Mutations in a nanobody directed at endodeoxyribonuclease RusA

The target is endodeoxyribonuclease RusA, a member of an enzyme family that resolves Holliday junctions in DNA.

Target sequence: MGFKTYKYRLPFKPDTVNSHWIITSRGKALSKEGKQFRKDVQNYIKLYKIYRFVGEIKVRIKLFFKDKRKRDVDNYLKGILDSFNGILWNDDSQIYCLQVTKELSKDNFFEIEIEGTE

Starting nanobody sequence: QVQLQESGGGLVQAGGSLRLSCAASGRTYLLLAVGWFRQAPGKEREFVAAIILENGSTKYVDSVKGRFTISRDNSKNTVYLEMNSLKPEDTAVYYCGASPALPDDWSSVDLYAYWGQGTQVTVSS

A model of the two together, with the target as the first chain:
């Protein structure tokens, strides 16, 4: 039974990811920024052949920020995970382990690593 | 987003050496792997060598093992292919490819989304 690990790096704008949803008269909906971020993720992923995980997965996210501002790592999780849901996996309930870290860098981007069996 | 430029190709006699360079610009912080591929006239682009930028792990096609060395200088956003003991069958256009992804098969042409324009290597007998 094969163990698979896929890793991706994508740019992001931290303040935009924090504004992923808005409240409308019909409930929660993707903001303009949330729609654009999801589209950006799809565009980056389609540059190569994609395997969709159908079983249990472990997800590891590294956030790279270009400044030392105080940032709560969990503020970015829902926006990032929503942007991969339906693309690399079918449902977030497949995630058995989620790890997130942050570190300083010269640029704003994130790295996502998905581990699972097919 | 990412642009790649190859250089260092040319004409060399069999047994000679060349060093190819692949300089990356743009959003280079997104790149996880760089590969060299080559294409002779009438043939498909074939894998030559690749390197994982983070840890320096390398992979080579069997026909170049021991003769070619891929390396990286992350501070210059440049990957090199040192080609030694060149043979006429190494004659091809050499392309640099780059990828923001690392699936299991990082020697596949399909992984590489960004490509340079190519540099001609000609090995005379």

Residues are numbered sequentially along each chain, without an antibody scheme. All structures and changes in binding described here are predictions, not measurements.

The site centres on the target strand from Lys4 to Leu10, with Tyr44 and Tyr48 on a nearby helix and Phe109 and Glu111 on another strand. In the starting binder, Pro100 and Leu102 of CDR3 pair backbone to backbone with target Arg9 and Lys7, respectively, while Leu30 and Leu32 of CDR1 rest against the same strand. Binder Glu54 forms a salt bridge with target Lys7, as does binder Asp104 with target Lys4. Each step mutates the working design, the best found up to that point, and is compared with it.

1. The mutations P100N and D110W are predicted to impair binding. Binder Asn100 keeps proline's backbone pairing with target Arg9 and adds hydrogen bonds to target Tyr44, Tyr48 and the Arg9 backbone. Binder position 110 goes from marginal contact to none that persists. The added bonds may not repay the cost of removing water from a polar amide, although neither mutation is tested alone.

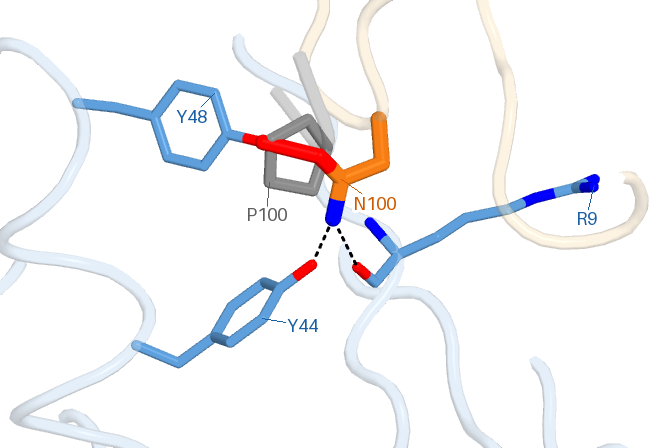
P100N is shown with the old side chain in gray, the new one in orange, and target Arg9, Tyr44 and Tyr48 in blue. Here and below, any dashes link polar atoms that lie close in one sampled model; only those that persist from model to model count as bonds in the text.

2. Y29N with L102N leaves predicted binding about the same, and the working design stands. Binder Asn29 loses tyrosine's packing against target Asp107 but still meets Phe109 and gains a hydrogen bond to Ser105, while binder Arg27 engages Asp107. Binder Asn102 retains the backbone bond to target Lys7. Gains and losses plausibly cancel.

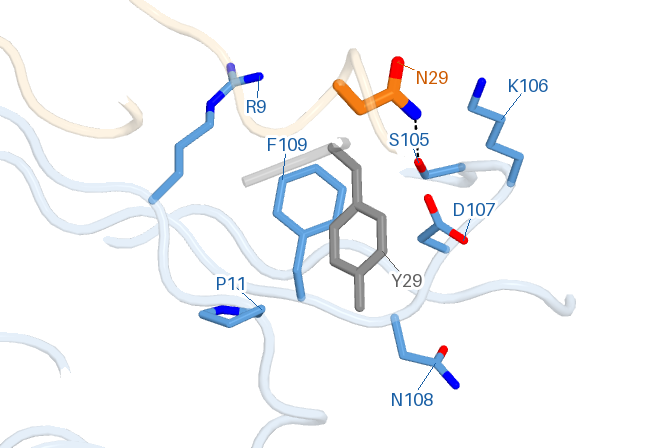
Y29N appears among target residues including Arg9, Ser105, Asp107 and Phe109.

3. P100A and D104M come out level in the prediction and are not adopted. Binder Ala100 preserves the pairing with target Arg9, and its backbone now hydrogen-bonds to target Tyr48, where proline packed. Binder Met104 gives up the salt bridge to target Lys4, which suggests that the bridge is either dispensable or compensated.

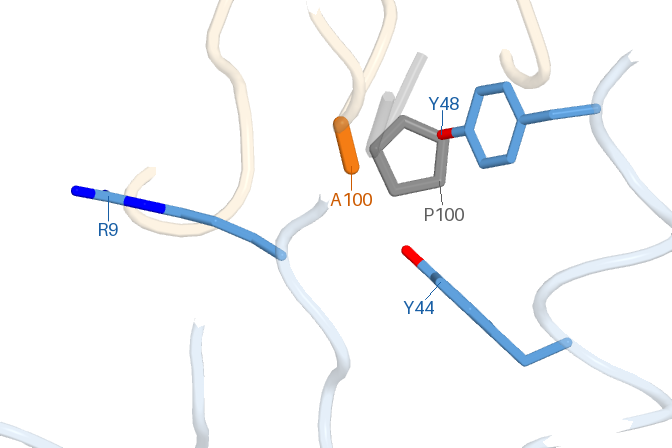
P100A is drawn beside target Arg9, Tyr44 and Tyr48.

4. L32R and D110I are strongly disfavored by the calculation. The variant cannot be placed reliably on the target, so its contacts are unknown. Binder Leu32 lies against target Lys7, Tyr8 and Arg9, and an arginine there would probably bring positive charge too close to the basic side chains.

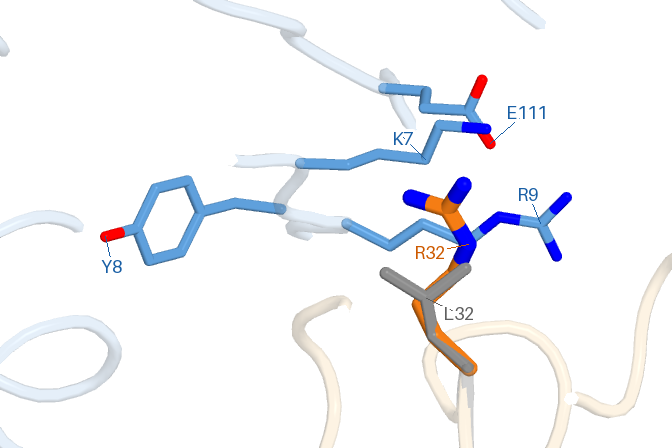
L32R is laid onto the working design's pose, near target Lys7, Tyr8, Arg9 and Glu111.

5. With S99N and P100R, the nanobody is predicted to bind more weakly. Binder Arg100 adds hydrogen bonds to target Tyr44 and Tyr48, while binder position 99 remains peripheral. Elsewhere, binder Leu30 loses target Leu10 and binder Asp104 loses its salt bridge, perhaps because a long side chain at 100 shifts the fit.

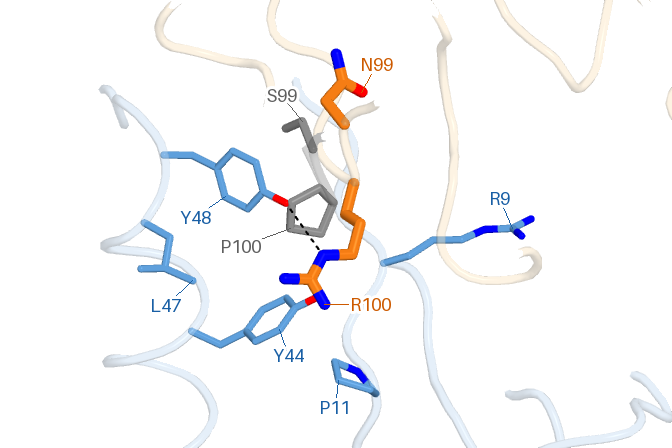
P100R and S99N are shown with target Arg9, Tyr44, Leu47 and Tyr48.

6. L102I and D104Y make little difference to predicted binding and are set aside. Binder Ile102 keeps the backbone bond to target Lys7 and also packs against it. Binder Tyr104 exchanges the salt bridge for contact with target Tyr6, apparently an even trade overall.

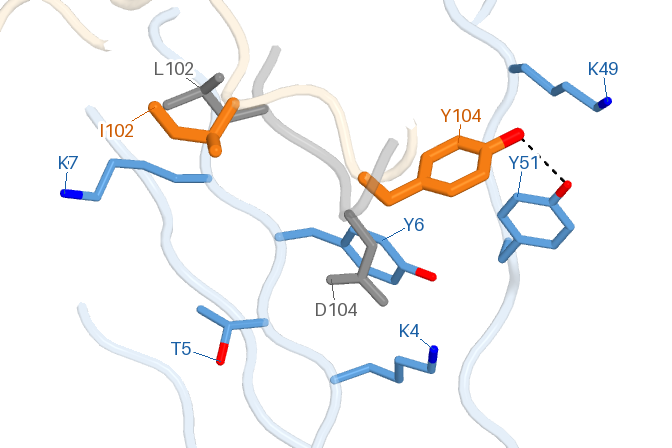
D104Y and L102I lie alongside target Lys4, Thr5, Tyr6 and Lys7.

7. L32F with D104T comes out far behind in the prediction. Binder Phe32 retains leucine's partners and reaches target Glu111, but binder Glu54 loses its salt bridge to target Lys7. Binder Thr104 drops the Lys4 bridge and meets target Tyr6, which binder Pro103 leaves. Since other replacements of Asp104 are tolerated in steps 3 and 6, crowding at position 32 is the likelier cause.

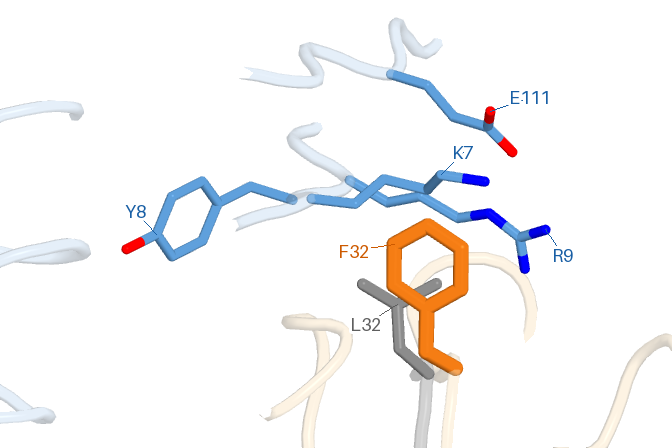
L32F faces target Lys7, Tyr8, Arg9 and Glu111.

8. A33V and W106F are predicted to improve binding, and both enter the working design. Neither binder position makes lasting contact with the target before or after mutation, and the salt bridge from binder Asp104 to target Lys4 disappears. The contacts do not explain the gain; an effect on the shape of the binding loops is possible.

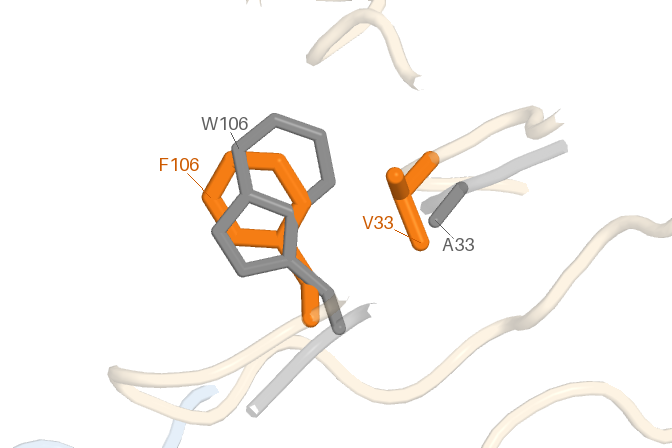
A33V and W106F are shown with no target residue near enough to draw.

9. A101F and L102N fall behind the new working design in the prediction. Binder Phe101 touches target Tyr6, Tyr8 and Tyr48, as alanine does, and binder Asn102 keeps its backbone bond. The salt bridge to target Lys4 even returns. No lost contact accounts for the result, though the ring may fit poorly among the tyrosines.

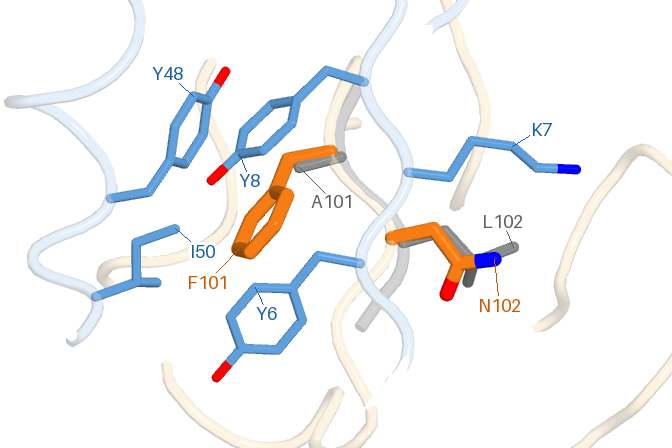
A101F and L102N are drawn with target Tyr6, Lys7, Tyr8 and Tyr48.

10. L102G together with D104A is predicted to impair binding. In the working design, binder Asp104 now packs against target Thr5 and hydrogen-bonds to its backbone, whereas Ala104 holds no stable contact. Binder Gly102 still pairs with target Lys7, but its flexibility, combined with the lost Thr5 contacts, may loosen this end of CDR3.

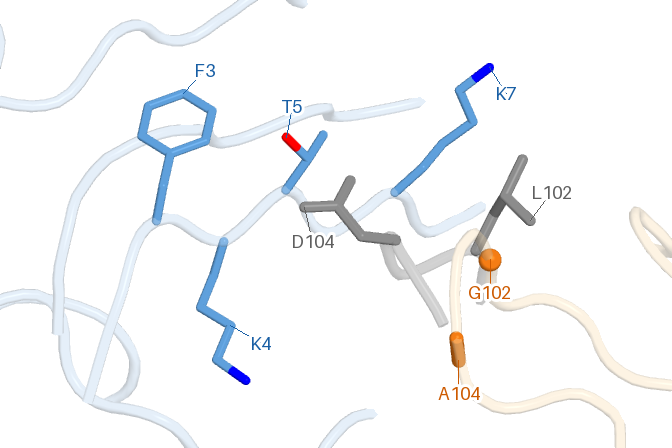
L102G and D104A appear beside target Phe3, Lys4, Thr5 and Lys7.

11. The variant carrying L30F and L32F is predicted to bind far more weakly. Binder Phe30 trades target Leu10 for Phe109, and binder Phe32 again extends to target Glu111. L32F is shared with step 7, strengthening the inference that a ring is too bulky here.

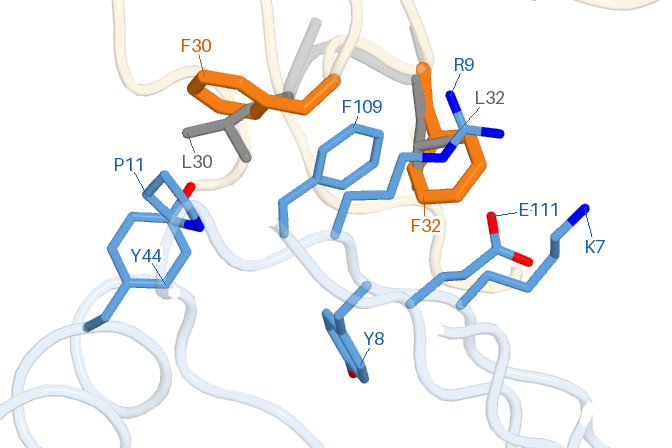
L32F and L30F are shown against target Lys7, Tyr8, Arg9, Pro11, Phe109 and Glu111.

12. V34T and P100A come out ahead in the prediction and are carried forward. Binder Ala100 keeps the pairing with target Arg9 and replaces proline's packing against target Tyr44 and Tyr48 with a backbone hydrogen bond to Tyr48. Binder Glu54 also no longer sits near the like charge of target Glu111. Binder position 34 stays outside the interface, but P100A gives no net gain in step 3, so alanine alone cannot be credited.

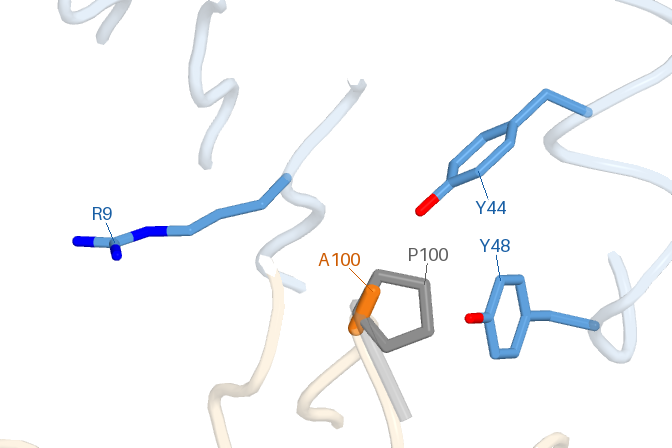
P100A is seen next to target Arg9, Tyr44 and Tyr48.

13. S99N with A100F is heavily disfavored by the calculation. Binder Phe100 packs against target Tyr8, Tyr44 and Tyr48 but loses the backbone bond to Tyr48, and binder Glu54 again approaches target Glu111. Position 100 seems to have little room, although binder Asn99, which only grazes the target, is also present in step 5 and may contribute.

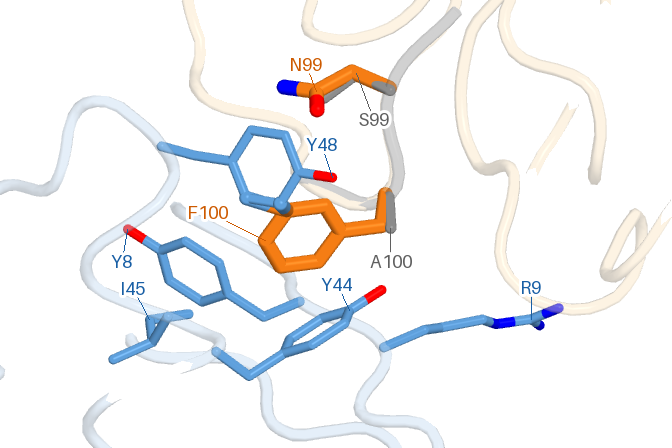
A100F and S99N are drawn among target Tyr8, Arg9, Tyr44 and Tyr48.

14. L102N and Y114W yield a nanobody predicted to bind more weakly. Binder Asn102 maintains the bond to target Lys7, and binder Trp114, like the tyrosine, only skims the target helix. However, binder Asp104 loses its backbone pairing and packing with target Thr5, which may account for the decline.

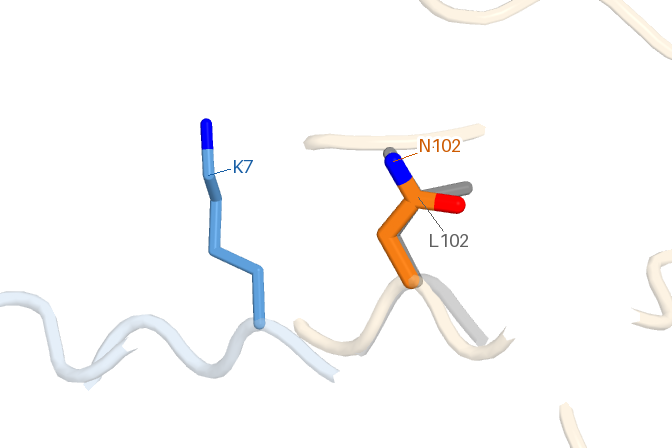
L102N is shown opposite target Lys7.

15. L102H and A113M are disfavored by the calculation. Binder His102 still pairs with target Lys7, and binder Met113 rests on target Tyr48 as alanine does. These contacts offer no explanation, but the renewed proximity of binder Glu54 to target Glu111 could add repulsion.

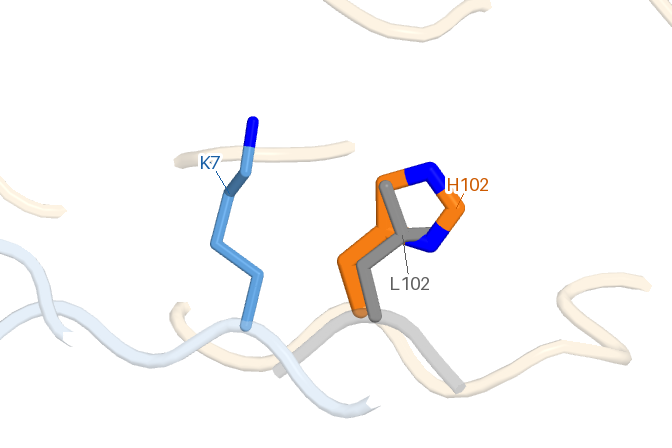
L102H is drawn with target Lys7.

16. P103A and A113G leave predicted binding essentially unchanged and are not retained. Binder Ala103 takes over proline's contact with target Tyr6, binder Gly113 loses target Tyr48, and binder Asp104 loses its backbone pairing with target Thr5. These outlying contacts appear to matter little here.

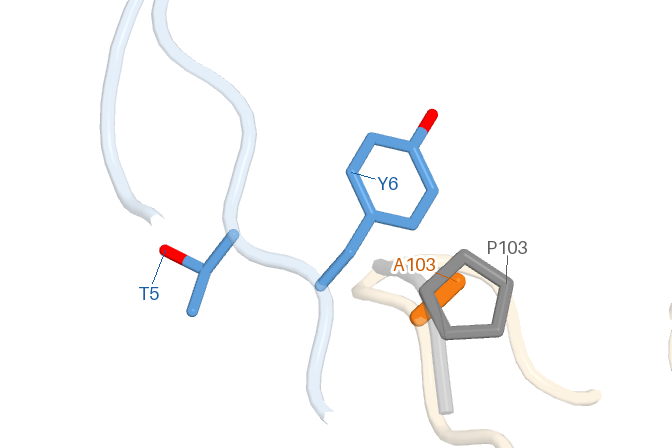
P103A sits beside target Thr5 and Tyr6.

17. L30D with L32W is predicted to impair binding severely, and no dependable model of the complex emerges. The original binder leucines cover target Lys7 through Pro11. A charge at position 30 and a large indole at 32 probably disrupt that close packing.

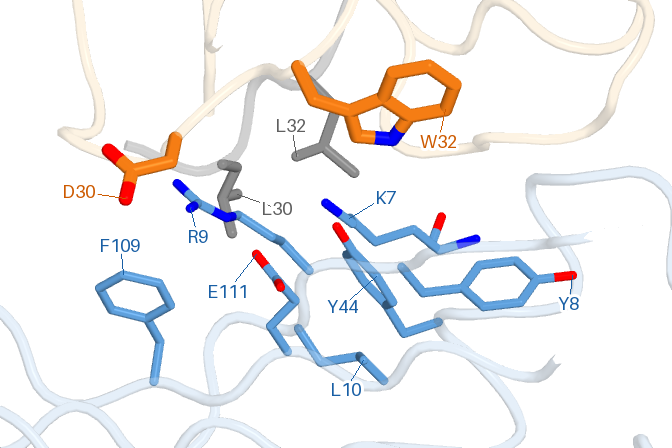
L32W and L30D are laid onto the working design's pose, near target Lys7, Tyr8, Arg9 and Leu10.

The best design overall is that of step 12, which carries A33V, V34T, P100A and W106F and comes out far ahead of the starting nanobody in the prediction. Its interface is modelled with confidence.

Final sequence: QVQLQESGGGLVQAGGSLRLSCAASGRTYLLLVTGWFRQAPGKEREFVAAIILENGSTKYVDSVKGRFTISRDNSKNTVYLEMNSLKPEDTAVYYCGASAALPDDFSSVDLYAYWGQGTQVTVSS

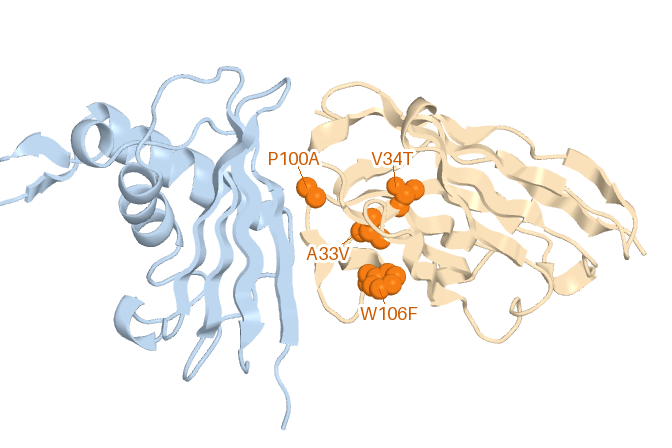
The final complex has the target in pale blue and the binder in pale orange, with the side chains of A33V, V34T, P100A and W106F as orange spheres.

Against this target, the predictions favor a binder whose backbone pairs with the exposed strand, joining binder positions 100, 102 and 104 to target Arg9, Lys7 and Thr5. They favor small side chains at binder 100 and probably 101, beside the target tyrosines, and leucine or isoleucine at 102, while 103 and 104 tolerate some substitution. In CDR1, they favor leucines at 30 and 32 against the strand, supported by binder Tyr29 on target Phe109 and by the salt bridge from Glu54 in CDR2 to target Lys7. Binder Val33, Thr34 and Phe106 accompany the predicted gains without direct contact. The calculations argue most consistently against aromatic or positively charged side chains at binder position 32 and larger ones at 100, even where these add contacts.